User: What surface does this nanobody cover on its target, a DUF3368 domain-containing protein from Cyanobacteriota?

Target: MNYQSSIVCDTGPLISLEKIKNGYQFINQLYNQIFVPKIVIEELYRGQFANWDDYKYFYSVGDCLKIVEEELETLPILEILDNGEKQAIQLAYQLQLPLLIEEEKGRKIAQQLGLKFSGIAGQILKANRENLITSEEAKKKLGELLNNGRIGQKMYNELANAIL

Starting nanobody: QVQLQESGGGLVQPGGSLRLSCAASGFTVRENYMYWVRQAPEKGLEWVSTIYPISGATYYKESVKGRFTVSRDNAKNTLYLQMNSLKPEDAAQYYCATLYMETTTYARVYRGQGTQVTVSS

Computed backbone of the complex, before any changes:
């Protein structure tokens, strides 16, 4: 038996995982292949650490992320987005994989391209529905997102009420 | 060394058929995402079809469903795209591609040189 789930991830959702205790271990319960463009990796660590290895050690990333090293040619519709979003959306499009993306402009374009997408709050609900985490654990993780400004109080209330 | 080589393009009339081939070396087609993209002049790369590793599940862009079929021959390590009922809007340079895991944490997209499909009356 090999339950293989793959997804592409942009910078925003990774920052959201930084705000959850053991965030990378959490998301790895849902996906065993999380593809991330190299430019997104660079955006992620350069504001905090001198190199990628220091980031990985601090957040206990392990082998959770699969870094895609080559810069892809991007569709013209993507030109209005920053480089990280362009590469993440292009990669998801070419592979026809779901996408973790939280920024509104990028989400609208992903929708226009017919991609399935979600944010970390949605993944917390998914993990609870799949019995990977308890309702108490799910509400705690949503609270960590709220307390760190990743979601607002209204969204927290709505999502917490959806968990039984 | 990962290499992909497309062939089978050519000139065909609307309603005609072509079969594209993609010979792969340096990796196993069955064990990797394999997909077709196409590029018409002054357009970006457009996804056409994907076949998933192992299971062989197939997916298609809506405009080609029912007309195109992606398949693989694992013994020959080759990916195919059967294109029927071709339309002028299908004219493009067609590329096969793969996402290849070079290590446990690094992956690279490889794409062949492409093969041209021309549809004209």
């Amino acid at each position: 038996m090999n339950y293989q789930s793959s997804i592409v991830c942009d910078t925003g959702p990774l920052i959201s995982l930084e705000k959850i205790k053991n965030g990378y271990q959490f998301i790895n319960q849902l996906y065993n292949q999380i593809f991330v463009p190299k430019i997104v990796i660079e955006e992620l660590y350069r504001g905090q650490f001198a190199n990628w290895d220091d980031y990985k050690y601090f957040y206990s990333v392990g082998d959770c992320l699969k870094i895609v090293e080559e810069e892809l040619e991007t569709l013209p519709i993507l030109e209005i987005l920053d480089n990280g979003e362009k590469q993440a959306i292009q990669l998801a499009y070419q592979l026809q994989l779901p996408l973790l993306i939280e920024e509104e402009k990028g989400r609208k374009i992903a929708q226009q391209l017919g991609l399935k997408f979600s944010g970390i709050a949605g993944q917390i609900l998914k993990a609870n529905r799949e019995n990977l985490i308890t309702s108490e654990e799910a509400k705690k993780k949503l609270g960590e997102l709220l307390n760190n400004g990743r979601i607002g109080q209204k969204m927290y209330n709505e999502l917490a009420n959806a968990i039984l | 060394q990962v290499q992909l080589q497309e062939s089978g393009g050519g000139l065909v009339q609307p309603g005609g058929s072509l079969r594209l081939s993609c010979a792969a070396s340096g990796f196993t087609v069955r064990e990797n995402y394999m997909y077709w993209v196409r590029q018409a002049p002054e357009k970006g790369l457009e996804w056409v079809s994907t076949i998933y590793p192992i299971s062989g599940a197939t997916y298609y862009k809506e405009s080609v469903k029912g007309r195109f079929t992606v398949s693989r021959d694992n013994a020959k390590n080759t990916l195919y795209l059967q294109m029927n009922s071709l339309k002028p809007e299908d004219a493009a340079q067609y590329y096969c591609a793969t996402l290849y895991m070079e290590t446990t944490t690094y992956a690279r997209v490889y794409r062949g040189q492409g093969t041209q499909v021309t549809v004209s009356s």

Reply: It covers a hydrophobic patch formed by target F35, V68, L95 and L97, where strands meet the end of a helix, and its CDR3 pairs with the backbone of target I67 and E69. Numbering is sequential along each chain, not an antibody scheme. All structures, and whether each mutation helps or hurts binding, are computed rather than measured.

User: What do L99Y and R108W do to the nanobody?

Reply: In CDR3, L99 rests against target F35, V68 and L95, while R108 forms a salt bridge with target E70. Predicted affinity is far lower than for the starting design. No reliable bound structure emerges, so the new contacts are unknown. Crowding at 99 or losing the charge at 108 could be responsible.

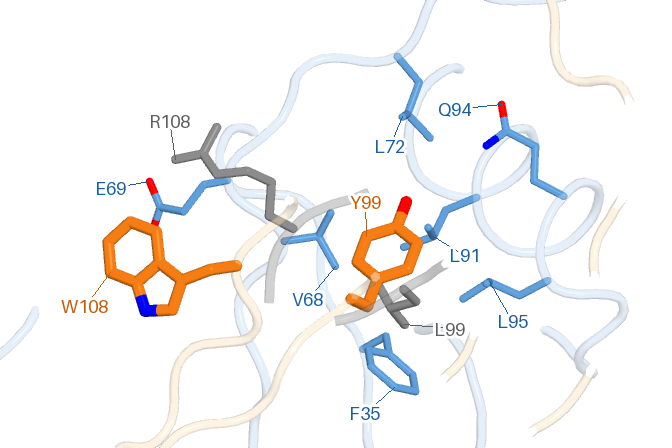
L99Y and R108W near target F35, V68, E69 and L95, with old side chains gray, new ones orange and target residues blue. The close-ups each come from a single predicted structure, whose polar contacts are dashed; the text follows the consensus of the predictions, so the two can differ.

User: What about L99T with T105V?

Reply: L99 sits on that hydrophobic patch, and T105 in CDR3 touches target D63 and pairs with the I67 backbone. The design is a poorer predicted binder than the start. V105 keeps the pairing, but T99 only grazes the patch, and binder Y35 loses its hydrogen bond to target Q94. Threonine may be too small and polar at 99, though neither mutation is tested alone.

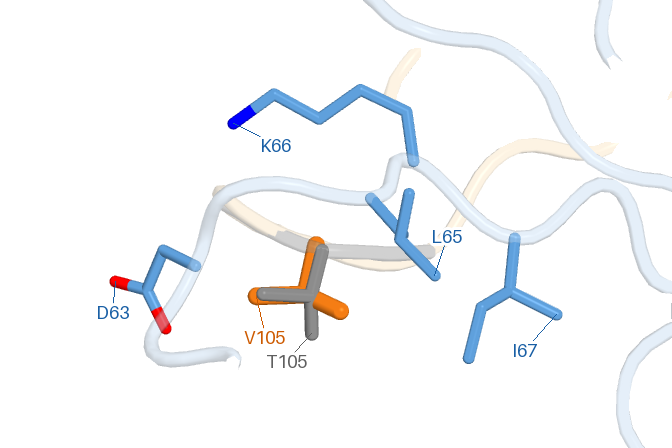
T105V beside target D63, K66 and I67.

User: And I54G with M101L?

Reply: I54 in CDR2 has no stable contact, while M101 in CDR3 lies against target K66. Predicted affinity is about the same, so the start remains the running best. G54 brushes target Y3 and L101 still meets K66, suggesting little is gained or lost.

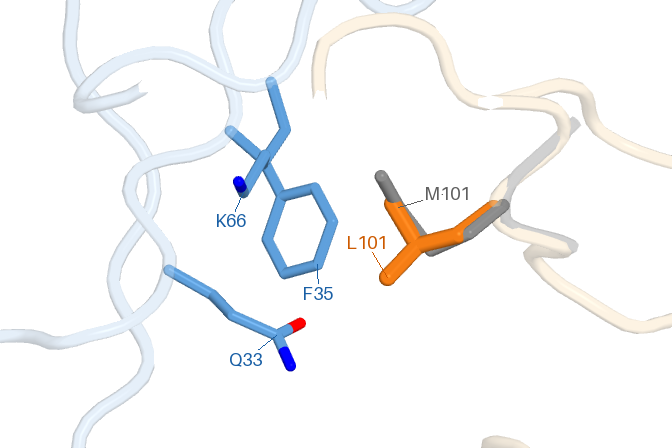
M101L near target Q33, F35 and K66.

User: How does Y33F fare?

Reply: Y33 in CDR1 contacts target L95 and L97. The mutation is computed to be favorable and enters the running best. F33 keeps both leucines and adds target Y3, which binder P53 now touches too. Removing the hydroxyl probably lets the ring settle among these largely nonpolar neighbors.

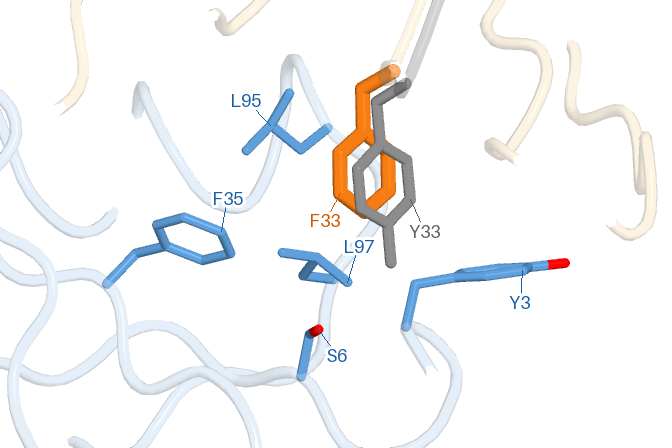
Y33F among target Y3, L95 and L97.

User: What happens with T103S?

Reply: T103 in CDR3 makes no lasting contact with the target. The calculation shows no clear preference, and threonine stays. Serine is equally unengaged, so the missing methyl group probably matters little, despite some contact shifts elsewhere in the loop.

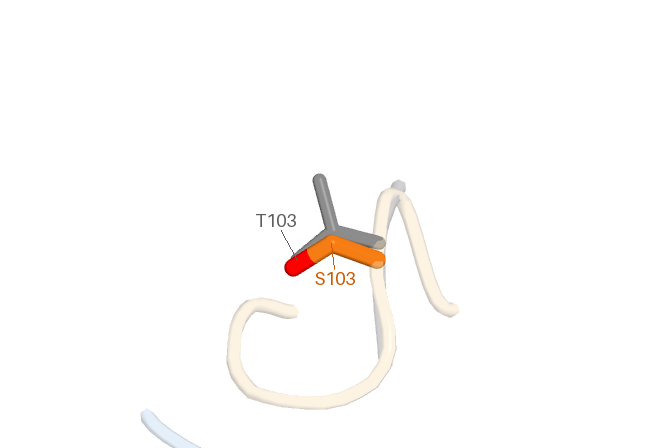
T103S, with no target residue close enough to draw.

User: And Y35L?

Reply: Binder Y35 in CDR1 hydrogen-bonds to target Q94 and lies against Q94 and L95. The modelled interface deteriorates relative to the running best. Leucine still touches Q94 but loses the bond and the L95 contact. New hydrogen bonds elsewhere apparently cannot make up for tyrosine's reach and hydroxyl.

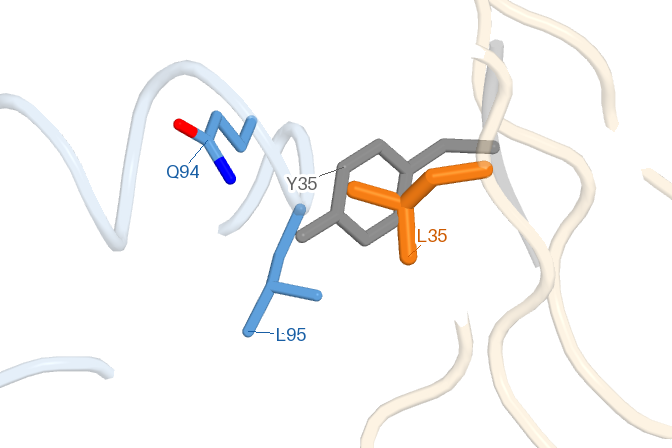
Y35L beside target Q94 and L95.

User: What comes of T105N with Y106W?

Reply: T105 meets target D63 and the I67 backbone, and its neighbor Y106 covers target I67 and E69. The pair is disfavored by the calculation. N105 hydrogen-bonds to D63 and W106 keeps tyrosine's partners, but binder A107 loses contact with target V68. The larger side chains may disturb the strand's fit, though their effects cannot be separated.

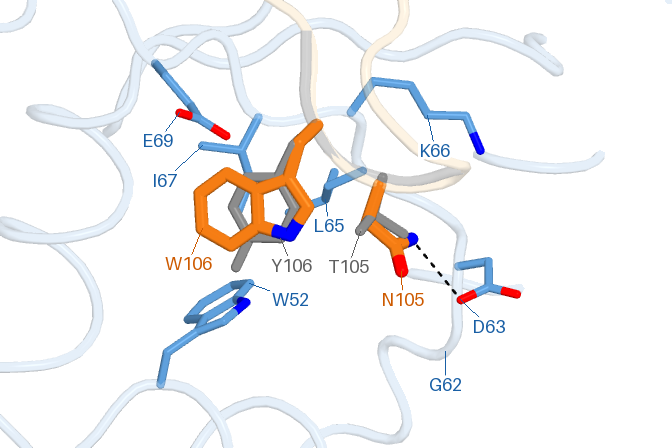
T105N and Y106W along target D63, I67 and E69.

User: What does Y52S do?

Reply: Y52 in CDR2 hydrogen-bonds to the backbone of target Q96. Predicted affinity is lower, so the Y33F design remains the running best. Serine makes no persistent contact, probably because it is too short to reach that backbone.

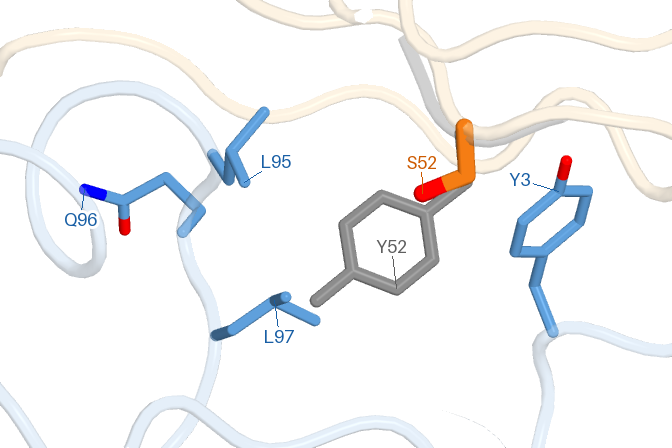
Y52S near target L95, Q96 and L97.

User: How about F33W?

Reply: F33 lies among target Y3, L95 and L97. This design is a better predicted binder and becomes the running best. Tryptophan keeps those contacts, extends to target S6 and F35, and hydrogen-bonds to the L95 backbone. The indole seems to suit this site by offering both a broad nonpolar face and an NH donor.

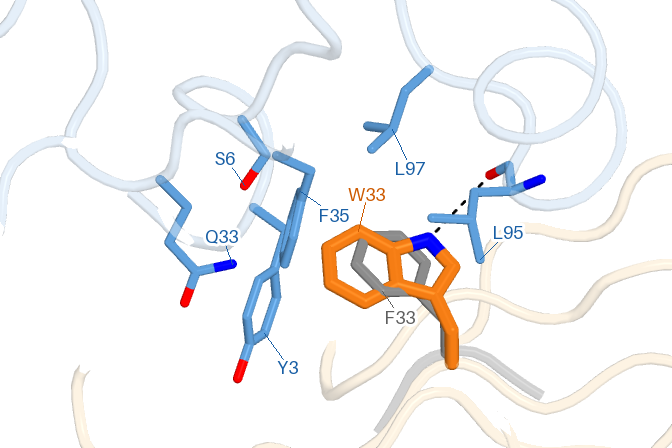
F33W among target Y3, S6, F35, L95 and L97.

User: And Y52H together with M101L?

Reply: Y52 touches target Q96 and bonds to its backbone, while M101 rests on target K66. The modelled interface improves, and both mutations are carried forward. H52 bonds to the backbones of target L95 and Q96, and L101 contacts target Y3, F35 and K66. Since M101L made little difference alongside I54G, histidine may contribute more, but leucine now has extra partners and neither mutation is isolated.

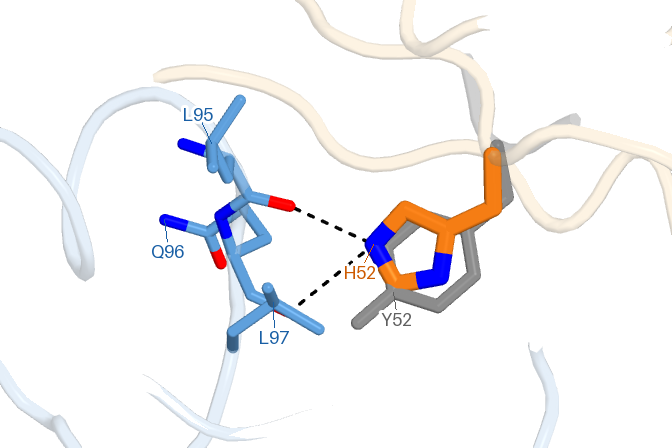
Y52H beside target L95, Q96 and L97.

User: What is the effect of A107Y?

Reply: A107 in CDR3 touches target K66 and pairs with the backbones of I67 and E69. The mutation is computed to be unfavorable. Tyrosine keeps the pairing, bonds to target Q33 and reaches target F35 and V68. However, binder Y35 loses target Q94 and binder L101 loses target F35, suggesting that the ring gains contacts by displacing its neighbors.

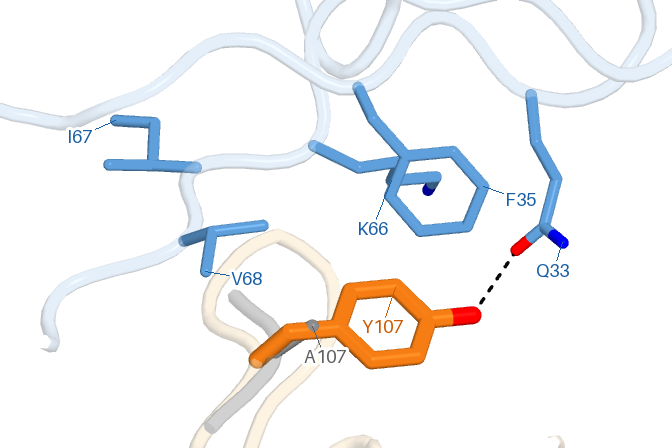
A107Y near target Q33, F35, K66 and V68.

User: What about L99N?

Reply: L99 spans target F35, V68 and L95. The design is a much poorer predicted binder than the running best. Asparagine retains only L95. Although near leucine in size, its polar amide is probably costly to bury on this hydrophobic patch.

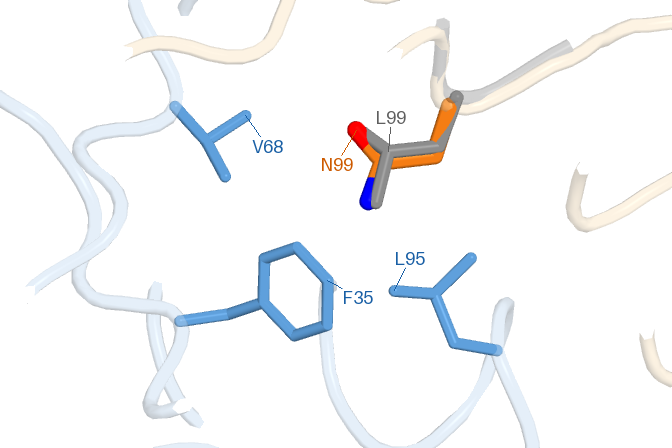
L99N facing target F35, V68 and L95.

User: How does S55N compare?

Reply: S55 in CDR2 only skims target Q4. Predicted affinity is essentially unchanged, and serine stays. Asparagine finds no regular partner, as might be expected at the rim of the interface.

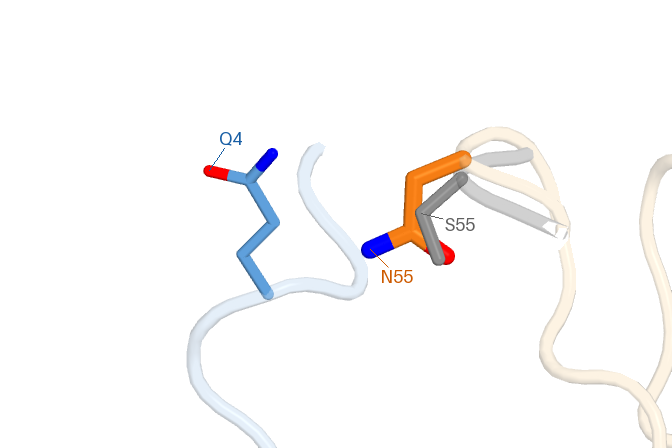
S55N near target Q4.

User: And T105Y?

Reply: T105 lies against target D63 and pairs with the I67 backbone. The mutation is computed to be roughly neutral and is not kept. Tyrosine preserves both interactions and adds a hydrogen bond to D63, while binder W33 loses its bond to target L95. The gain and loss may offset each other.

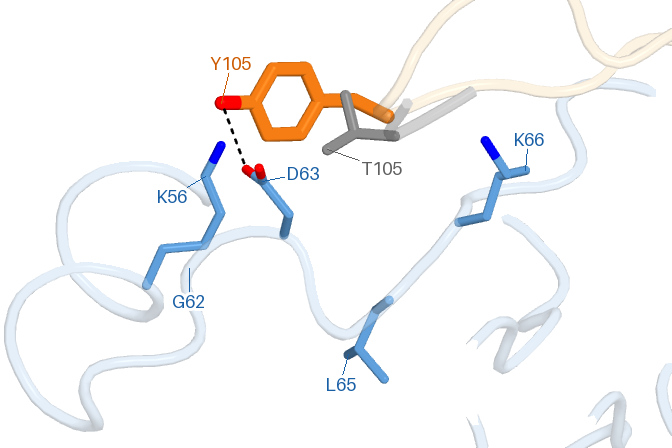
T105Y near target D63, L65 and K66.

User: What does P53D change?

Reply: P53 in CDR2 leans on target Y3. The calculation disfavors this design. Aspartate leaves Y3 and only grazes target Q33. Binder I54 also loses Y3, and W33 loses its bond to target L95. Proline likely supplies both a nonpolar surface and a loop shape that positions its neighbors.

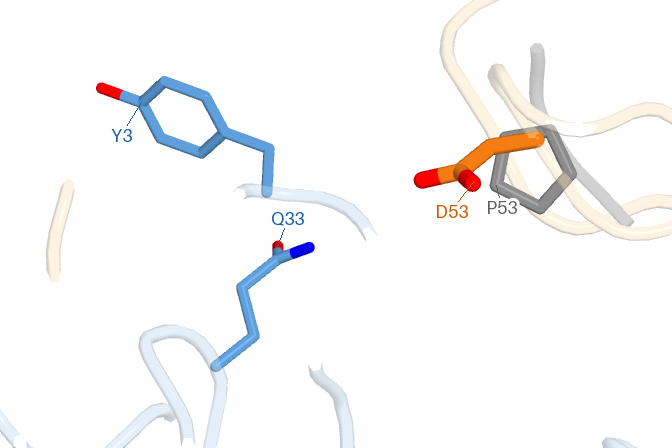
P53D near target Y3 and Q33.

User: What happens with L99P?

Reply: L99 bridges target F35, V68 and L95. The modelled interface deteriorates sharply. Proline reaches only L95, and binder L101 slips off target F35. Nonpolar character alone seems insufficient here: proline lacks leucine's reach and may distort CDR3.

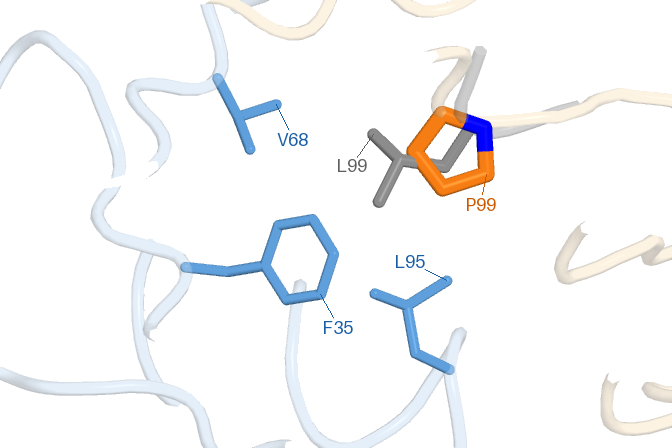
L99P facing target F35, V68 and L95.

User: How about V109R?

Reply: V109 in CDR3 contacts target E70 and L72. Predicted affinity stays about level, so valine is retained. Arginine forms a salt bridge with target E71 and hydrogen-bonds to target Q94 and the E69 backbone, but binder Y35 and framework W47 lose their bonds to Q94. It appears to trade existing interactions for new ones.

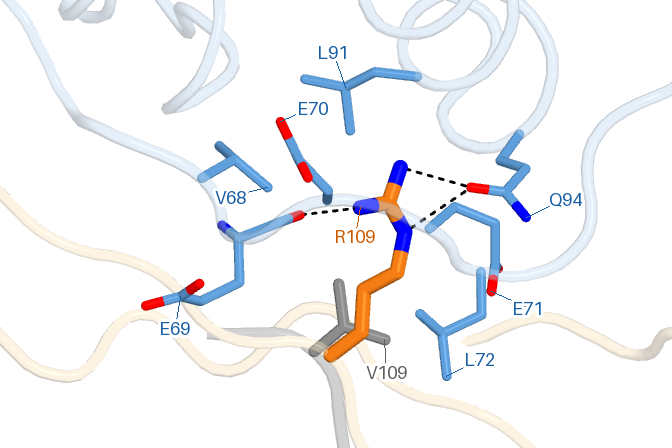
V109R among target E69, E71, L72 and Q94.

User: And T104P?

Reply: T104 in CDR3 hydrogen-bonds through its backbone to target K66. The design is a comparable predicted binder, leaving the running best unchanged. Proline keeps that bond, which suggests the threonine side chain contributes little.

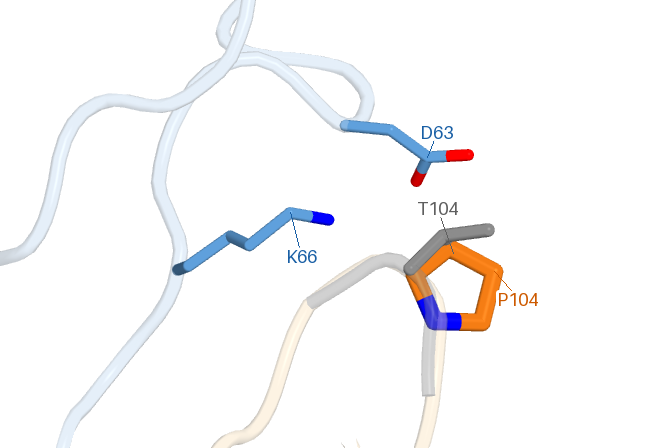
T104P beside target D63 and K66.

User: Which design is best overall?

Reply: The one carrying Y33W, Y52H and M101L. Its predicted affinity is far higher than that of the start, and its interface is modelled with confidence.

Its sequence: QVQLQESGGGLVQPGGSLRLSCAASGFTVRENWMYWVRQAPEKGLEWVSTIHPISGATYYKESVKGRFTVSRDNAKNTLYLQMNSLKPEDAAQYYCATLYLETTTYARVYRGQGTQVTVSS

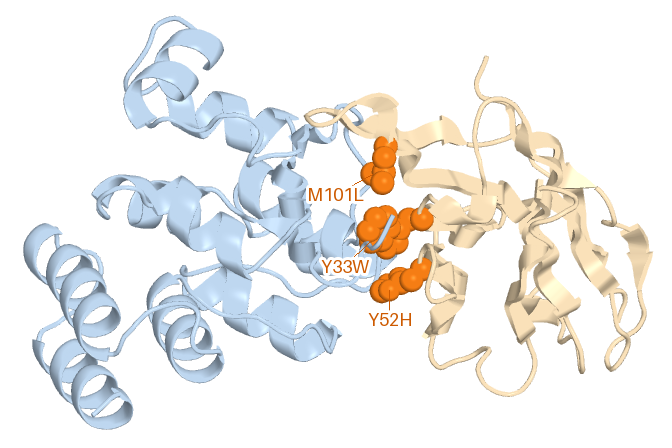
The whole final complex, target pale blue and binder pale orange, with Y33W, Y52H and M101L as orange spheres.

User: What does this target want from a binder?

Reply: The predictions favor well-fitted hydrophobic cover over target Y3, F35, V68, L95 and L97. That means leucine at binder 99 and a large aromatic at 33, preferably tryptophan, with P53 and L101 alongside. Around target Q94 to Q96, they favor side chains long enough to form hydrogen bonds, such as binder Y35 and H52, next to framework W47. Along target I67 to E69, they favor CDR3 backbone pairing with a small residue at binder 107.

They disfavor polar residues or proline at binder 99, aspartate at 53, serine at 52, leucine at 35 and a bulky ring at 107. Binder positions 55, 103 and 104 tolerate the mutations tried, and extra polar contacts from 105 or 109 bring no predicted gain when existing hydrogen bonds are lost in exchange.